The target was the SseB protein N-terminal domain-containing protein from Oscillospiraceae.

Target sequence: MANQNLQISGKISNEKIDNKGLIESIAEMRKEFNPDSQNKVINNALRSTFLVPAMLEKNQELVADKDNHVQFQDKQTAKFMLVNKNVKNENGEEQTISYFPVFTSKEAMDEMRKTTDQNFMPFAMKFADIANLTENTPNVSGFVIDPFTKEHNLPFTKPMLESIKQTLINFKKSREAAVKAAEEATGESAPNITVNSNKDEV

Starting minibinder sequence: MSEKFEKFFKNLLKALKKLEKETGEKFSDNFKDKKGFIFSEIEATIKDGILTLKDKDGKKYEFPLKPNEFKN

Co-folded model of the target and the binder:
């Protein structure tokens, strides 16, 4: 029984992450907002790795995996940046909307560096990992891709993430049922029946 | 395939309209500049399969790590 592992990865090097397909799909969706363009964005996002601004607690050693990704070691602590916006609700009451910022490129992330004195490093996180972190963080509304880039910013709110999660769970259930059905059919009949010479008797 | 991410599409449209209403900004303009944003931090620790989150006021939230259903 394999436990699912939350992996929070940081990059030690300036190795590039290529999100060109995701960026192009977002631009396409903004031109033609329909289920097909939205599905393309979601599928690209699910395969994407983002740069996430974070800070390690002092004196922690980084351990890189074979792909130069920093793995979160047991007992490690990191601070993740949040962007907050104060808005007024329908009753005129002030509330704060908070998101994890994530970035498709170093260039997109550098827009954030221009506006804060915080000395953060880029953590490379796959969609699944940032989505899982977001789901588990109270008082956060979601995460936002490229929040400071007009052309392709995109929020993923907790209700949107829940929809994605349920869809993925349903696909897994359907795949497991199909495998089980194939195993039952194969185990019961097919090899023994393919040499079924008695079928030719009349 | 017809129900693939259909619920997400409905929620995406609702979230975008709600965000536009709350901020007074269109989808393409949301988060386009840093005016009105405040940066903060949340501290995360993973130990023995438990995620601990600590906000700026020092309040802690502990969650056992569950299988990551976004991967499966």
């Amino acid at each position: 029984m394999a436990n699912q592992n939350l992996q929070i990865s940081g990059k030690i090097s300036n190795e590039k992450i290529d999100n060109k397909g995701l960026i192009e799909s977002i631009a396409e969706m903004r031109k033609e907002f329909n289920p097909d363009s939205q599905n393309k964005v979601i599928n690209n996002a699910l395969r994407s790795t983002f740069l996430v601004p974070a800070m390690l607690e002092k004196n922690q050693e980084l351990v890189a995996d074979k792909d130069n990704h920093v793995q979160f070691q047991d007992k490690q602590t990191a601070k993740f940046m949040l962007v907050n916006k104060n808005v007024k609700n329908e009753n005129g009451e002030e509330q704060t909307i908070s998101y994890f910022p994530v970035f498709t490129s170093k260039e997109a992330m550098d827009e954030m560096r221009k506006t804060t004195d915080q000395n953060f490093m880029p953590f490379a996180m796959k969609f699944a990992d940032i989505a899982n972190l977001t789901e588990n963080t109270p008082n956060v509304s979601g995460f936002v891709i490229d929040p400071f880039t007009k052309e392709h910013n995109l929020p993923f709110t907790k209700p949107m993430l829940e929809s994605i999660k349920q869809t993925l769970i349903n696909f897994k259930k359907s795949r497991e049922a199909a495998v089980k059905a194939a195993e039952e059919a194969t185990g019961e009949s097919a090899p023994n029946i393919t040499v079924n010479s008695n079928k030719d008797e009349v | 395939m017809s129900e693939k991410f259909e619920k997400f599409f409905k929620n995406l449209l609702k979230a975008l309209k709600k965000l536009e209403k709350e901020t007074g900004e269109k989808f393409s303009d949301n988060f386009k500049d840093k005016k009105g944003f405040i940066f903060s931090e949340i501290e995360a620790t993973i130990k023995d399969g438990i995620l601990t989150l600590k906000d700026k006021d020092g309040k802690k939230y502990e969650f056992p790590l569950k299988p990551n259903e976004f991967k499966n």

All structures and effects on binding were predicted by computer, and none was measured.

## Step 1: Asn68 to Gln

The binder's loop residue Asn68 was lengthened to Gln. Its contacts were unknown, because the starting design could not be placed reliably on the target. With this edit, the binder was predicted to bind about as avidly as before. Its placement remained uncertain, and the starting design stayed as the current lead.

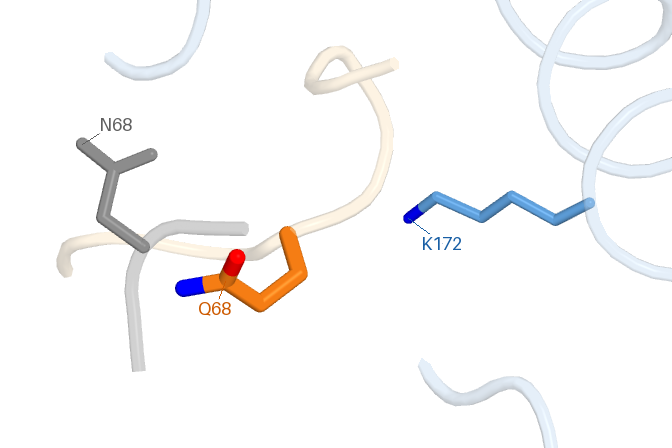
Asn68 (gray) to Gln (orange), with target Lys172 (blue) and the old binder superimposed on the new pose. The close-ups each come from a single predicted structure, whose polar contacts are dashed; some don't hold up in repeat predictions, and the text doesn't count them.

## Step 2: Ser28 to Lys and Phe39 to Glu

Two charges were introduced into the binder, at loop residue Ser28 and at Phe39 in the first strand, neither of which had known partners. With both engineered in, the target was expected to find it an essentially unchanged partner. No dependable pose emerged, and neither edit was kept.

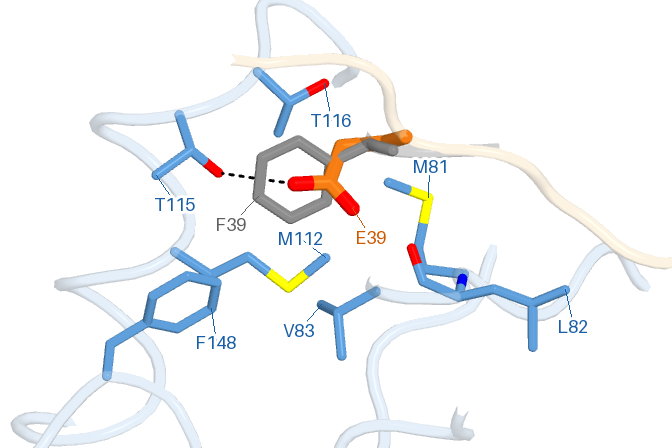
Phe39 to Glu, with target residues including Met81, Val83, Met112 and Phe148.

## Step 3: Tyr61 to Phe

This edit removed the hydroxyl from Tyr61, in the third strand of the still unplaced binder. In the model, the variant appeared to bind about as tightly as the current lead. Its position was equally unresolved, and Tyr61 was retained.

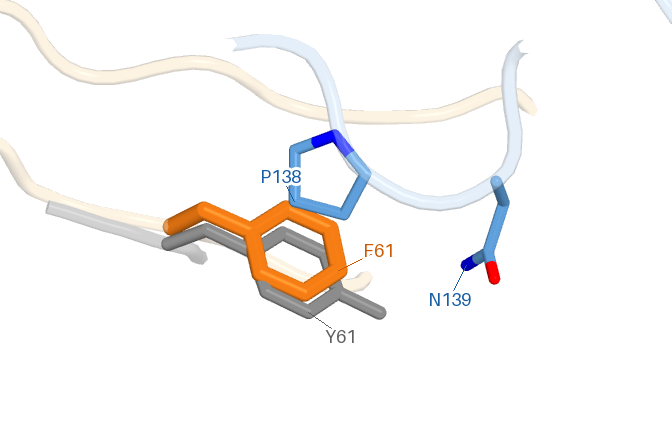
Tyr61 to Phe, with target Pro138 and Asn139.

## Step 4: Phe31 to Lys

The binder's aromatic loop residue Phe31, whose contacts were undefined, became a flexible, positively charged Lys. The calculation suggested that the binder might well bind much as before. There was again no trustworthy interface to interpret, and the edit was dropped.

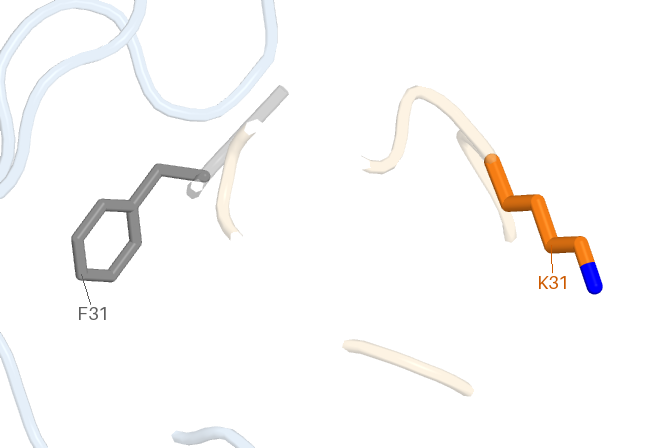
Phe31 to Lys, with the old binder superimposed on the new pose and no target residue near enough to draw.

## Step 5: Phe70 to Trp

Phe70, in the binder's C-terminal loop and without assignable contacts, was enlarged to Trp. The target was predicted to find this variant neither a tighter nor a looser partner. The larger ring did not settle the pose, and Phe70 stayed.

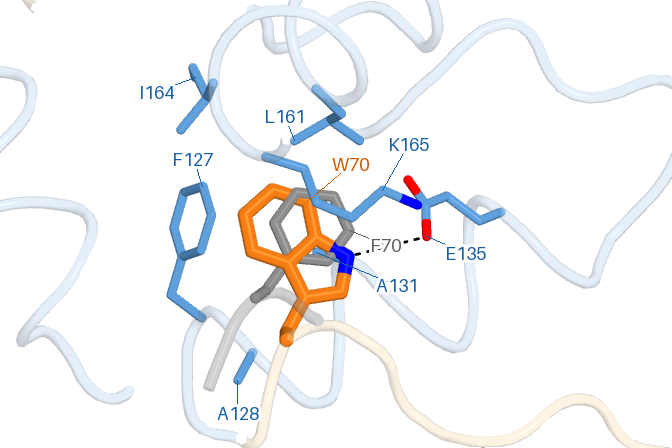
Phe70 to Trp, with target residues including Ala128, Ala131, Leu161 and Lys165.

## Step 6: Ile42 to Tyr

In the binder's first strand, the branched Ile42, also without known partners, became a bulky aromatic Tyr. As modelled, the binder appeared to hold the target about as tightly as before. It still lacked a reliable placement, and the starting design remained the current lead.

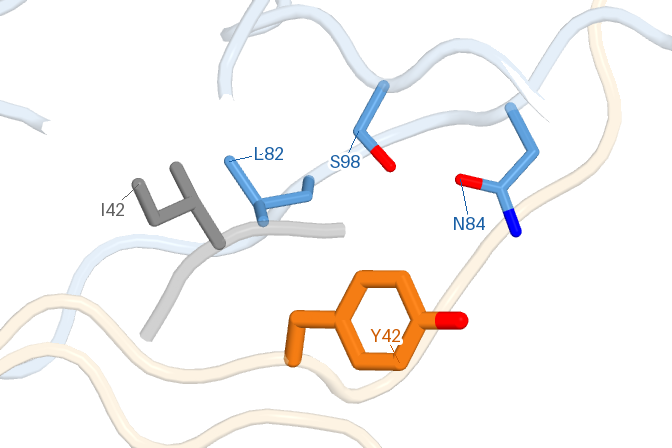
Ile42 to Tyr, with target Leu82, Asn84 and Ser98 and the old binder superimposed on the new pose.

## Step 7: Lys18 to Glu and Phe63 to Thr

The charge of Lys18 in the binder's helix was reversed, and Phe63 in its third strand became a small, polar Thr. Neither old residue had defined contacts. With these edits, the binder was predicted to bind more avidly, and the variant became the current lead.

The complex could now be modelled with confidence. Glu18 made no consistent contact with the target, however, and Thr63 only grazed target Asn136. These contacts did not explain the gain, and neither edit could be credited alone.

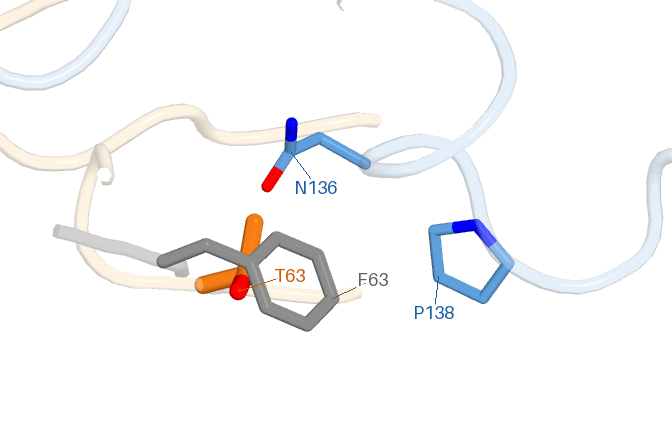
Phe63 to Thr, with target Asn136 and Pro138.

## Step 8: Glu41 to Asp and Thr45 to Val

Both edits lay in the binder's first strand. Glu41 had rested against target Met55, formed a salt bridge with target Lys79 and hydrogen-bonded to target Gln118, while Thr45 had hydrogen-bonded to target Thr77. With the pair engineered in, the target was expected to find the binder a far looser partner.

The pose became unreliable, and both edits were discarded. The shorter Asp may have fallen short of its partners, and Val lacked the hydroxyl of Thr, but the two effects were not separated.

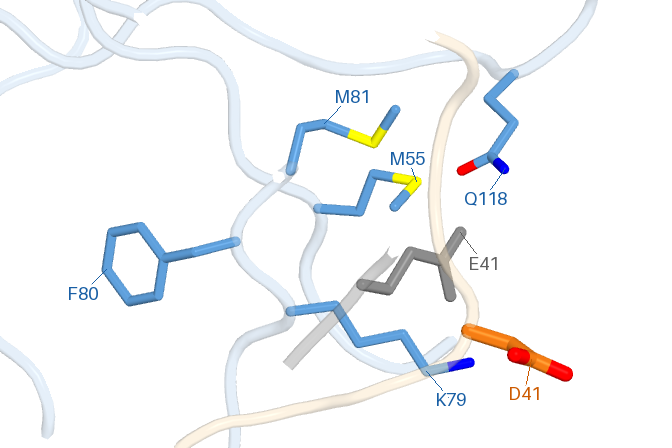
Glu41 to Asp, with the variant superimposed on the earlier pose near target Met55, Lys79 and Gln118.

## Step 9: Phe39 to Asn and Phe70 to Val

Two binder rings were replaced together. Phe39 had nestled among target Met81, Val83, Met112, Thr115, Thr116 and Phe148, and Phe70 among target Ala128, Ala131, Asn132, Glu135, Leu161 and Lys165. In the prediction, the edited binder appeared to bind far less tightly.

It could no longer be placed with confidence and was set aside. Polar Asn probably suited its largely hydrophobic patch poorly, and Val may have been too small to stand in for a ring. Either edit, or both, could have been responsible.

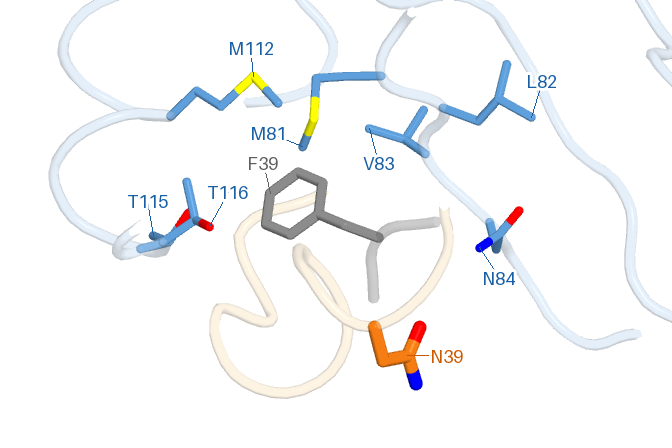
Phe39 to Asn, with the variant superimposed on the earlier pose near target Met81, Val83 and Met112.

## Step 10: Ile42 to Val

Binder Ile42 was shortened by one carbon. It had shared a backbone hydrogen bond with target Phe80 and leaned on target Leu82 and Phe100. With Val, the binder was predicted to bind far more avidly, and this variant became the current lead.

Val42 kept the same partners. Elsewhere, binder Lys21 gained a backbone hydrogen bond with target Glu90, and binder Glu22 packed against and hydrogen-bonded to target Gln95. Binder Phe5 left target Phe171, and binder Glu41 left target Met55 and Gln118. The smaller side chain, still well suited to a strand, perhaps let the binder seat more comfortably. The larger Tyr had brought no gain in step 6, although that design lacked a settled pose.

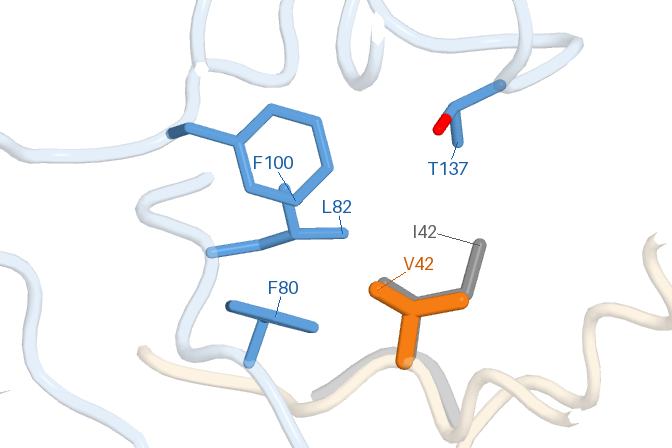
Ile42 to Val, with target Phe80, Leu82, Phe100 and Thr137.

## Step 11: Ala44 to Glu

Ala44, further along the same binder strand, had paired its backbone with target Ala78 and touched target Phe80. With Glu engineered in, the target was predicted to find the binder a much looser partner. No reliable pose survived, and Ala44 was retained. A long, charged side chain probably could not be accommodated against that hydrophobic surface.

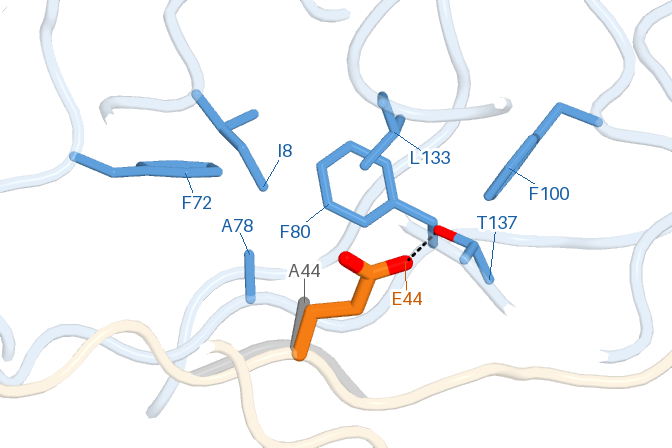
Ala44 to Glu, with target residues including Phe72, Ala78, Phe80 and Phe100.

## Step 12: Lys32 to Leu

The binder's loop residue Lys32 had lain against target Lys150. With Leu in its place, the modelled binder appeared to bind far less tightly, and the edit was rejected.

Leu32 only brushed target Pro147. Binder Phe5 and Phe27 picked up target Phe171 and Leu154, respectively, but binder Lys21 and Glu22 lost their links to target Glu90 and Gln95. The loop may have needed a flexible, polar residue here, though the local contacts hardly explained so large an effect.

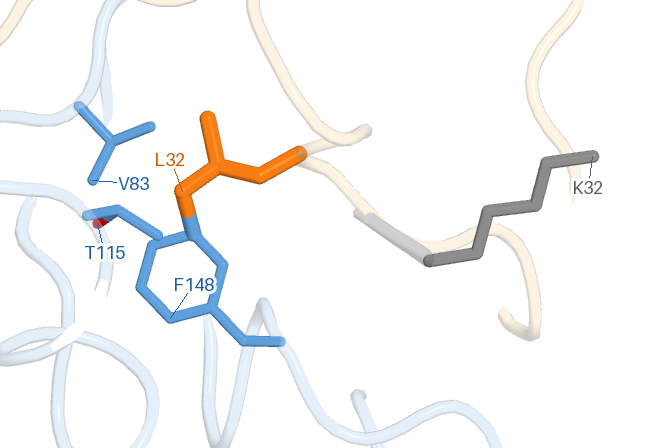
Lys32 to Leu, with target Val83, Thr115 and Phe148 and the old binder superimposed on the new pose.

## Step 13: Glu25 to Val

Glu25, in the loop after the binder's helix, had formed a salt bridge with target Lys85. With Val there, the binder was expected to bind far less avidly, so the current lead stood.

Val25 found no lasting partner. Packing shifted elsewhere: binder Leu19 and Phe27 gained contacts, while binder Phe5, Leu12 and Ala15 parted from target Asn39, Gln38 and Met160, respectively. The salt bridge had probably helped to position both loop and helix.

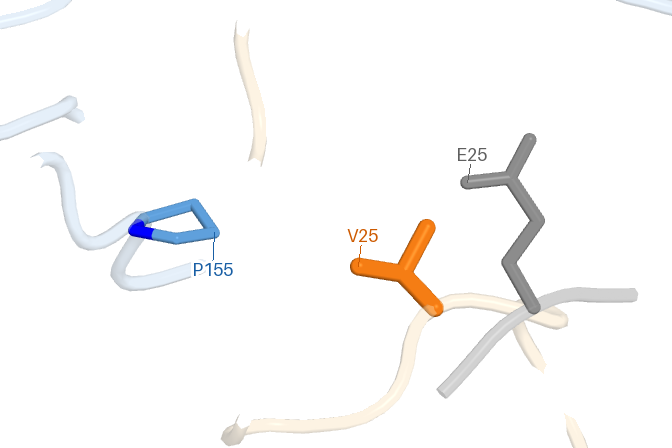
Glu25 to Val, with target Pro155 and the old binder superimposed on the new pose.

## Step 14: Glu69 to Trp

Glu69, in the binder's C-terminal loop, had lain along target Lys165 and formed a salt bridge with it. With Trp installed, the target was predicted to find the binder a far looser partner. The placement became uncertain, and the edit was dropped. Loss of the charge pair was a likely cause, possibly compounded by the bulk of the ring.

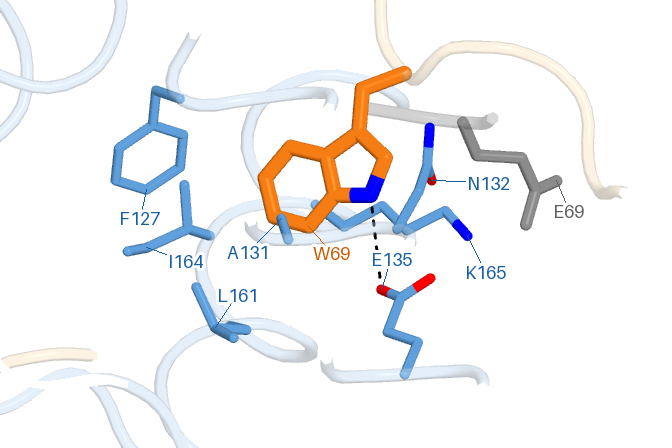
Glu69 to Trp, with target residues including Glu135, Leu161 and Lys165.

## Step 15: Phe9 to Lys

Phe9, in the binder's helix, had made only glancing contact with target Gln38. With Lys, the binder appeared in the model to bind less tightly, and Phe9 was kept.

Lys9 met target Pro35 and Asn39 and formed a salt bridge with target Asp36. However, binder Glu22 lost target Gln95, and binder Phe39 lost target Thr115. The new charge pair apparently did not compensate for these changes and the removal of a hydrophobic ring.

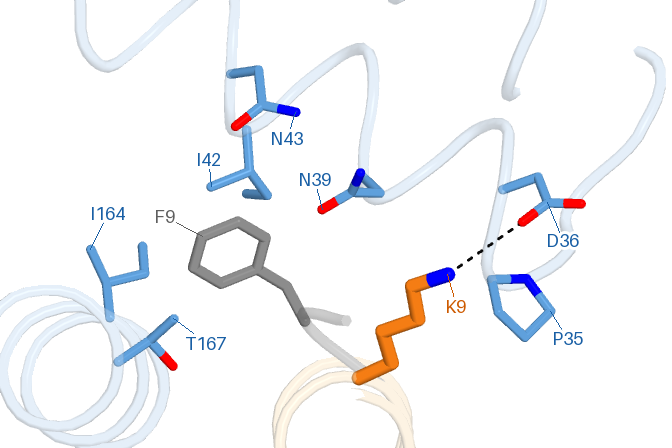
Phe9 to Lys, with target residues including Pro35, Asp36 and Asn39.

## Step 16: Ile38 to Met and Leu53 to Ile

Ile38, in the binder's first strand, had hydrogen-bonded through its backbone to target Asn84. Leu53, in its second strand, had touched target Thr137. With both edits, the binder was predicted to bind about as avidly as before, and neither was carried forward.

Met38 preserved the backbone bonding, and Ile53 reached target Pro138 as well as Thr137. Binder Glu41 regained target Met55, while binder Glu22 lost its hydrogen bond to target Gln95. These conservative exchanges probably left the essential interactions intact.

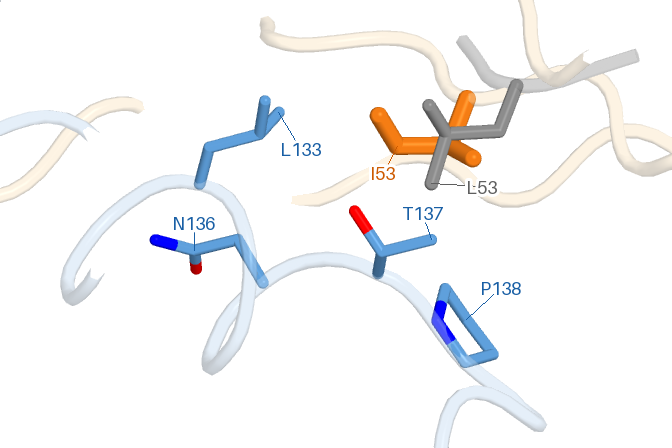
Leu53 to Ile, with target Leu133, Asn136, Thr137 and Pro138.

## Step 17: Phe31 to Arg

Binder Phe31 had reached from its loop to sit among target Tyr99, Val144, Pro147, Asn153 and Pro155, with its backbone bonded to that of target Phe148. With Arg engineered in, the target was expected to find the binder a much looser partner, and the edit was rejected.

Arg31 lay against target Thr115 and Phe148 instead, without the backbone bond. Binder Glu41 and Thr63 gained some packing, but the links to target Glu90 and Gln95 disappeared. The largely nonpolar pocket probably disfavored a charge. Lys had made little difference in step 4, presumably because that design had no settled interface to lose.

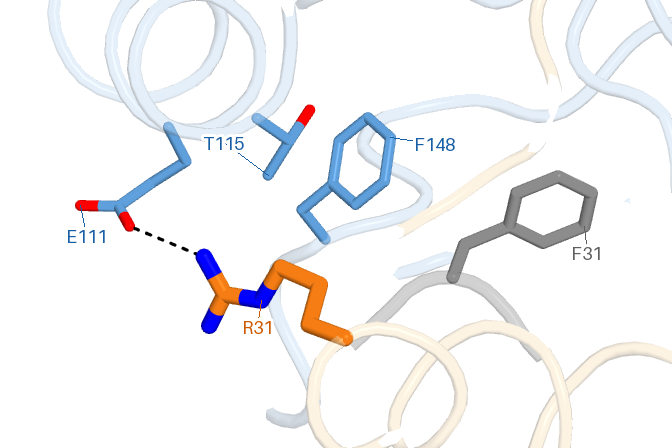
Phe31 to Arg, with target Glu111, Thr115 and Phe148 and the old binder superimposed on the new pose.

## Step 18: Asn30 to Leu

The neighboring binder residue, Asn30, had only skimmed target Lys85. With Leu, the binder appeared in the prediction to bind more tightly, and the variant became the current lead.

Leu30 packed against target Ile97, and binder Phe27 gained contact with target Leu154. Exchanging a little-used amide for a nonpolar group of similar size probably extended the loop's hydrophobic contact with the target.

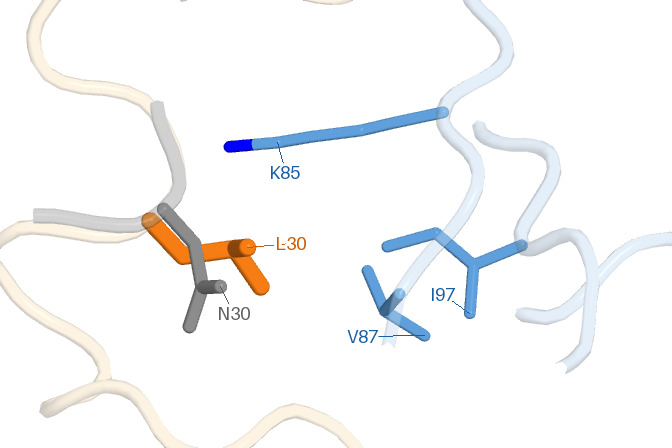
Asn30 to Leu, with target Lys85, Val87 and Ile97.

## The resulting design

The best design of the series carried Lys18 to Glu, Asn30 to Leu, Ile42 to Val and Phe63 to Thr. Its predicted binding was far better than that of the start, and its interface was modelled with confidence.

Final sequence: MSEKFEKFFKNLLKALKELEKETGEKFSDLFKDKKGFIFSEVEATIKDGILTLKDKDGKKYETPLKPNEFKN

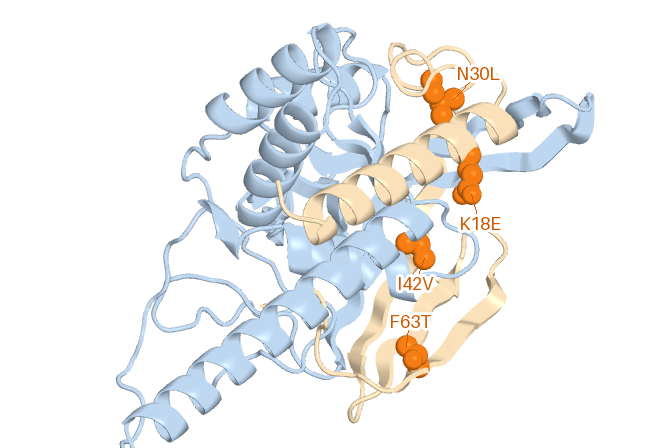
The whole final complex, with the target in pale blue, the binder in pale orange and side chains that differ from the start as orange spheres.

The predictions favored a binder whose first strand paired with the target's backbone through Ile38, Ser40, Val42, Ala44 and Ile46. Facing target Phe80, Leu82 and Phe100, they preferred compact nonpolar side chains: Val over Ile at binder position 42, and Ala over Glu at 44. In the binder's preceding loop, they favored Leu30 against target Ile97, aromatic Phe31 in the pocket beside target Tyr99, and Lys over Leu at 32. Acidic residues at binder positions 25 and 69 suited target Lys85 and Lys165. The binder's rings at 39 and 70 and its polar Glu41 and Thr45 also seemed worth keeping, although that evidence came from paired edits.

The changes to avoid, according to the predictions, were placing charges at binder positions 9, 31 or 44, trading the charged loop residues at 25, 32 or 69 for hydrophobic ones, and removing the rings at 39 and 70 together.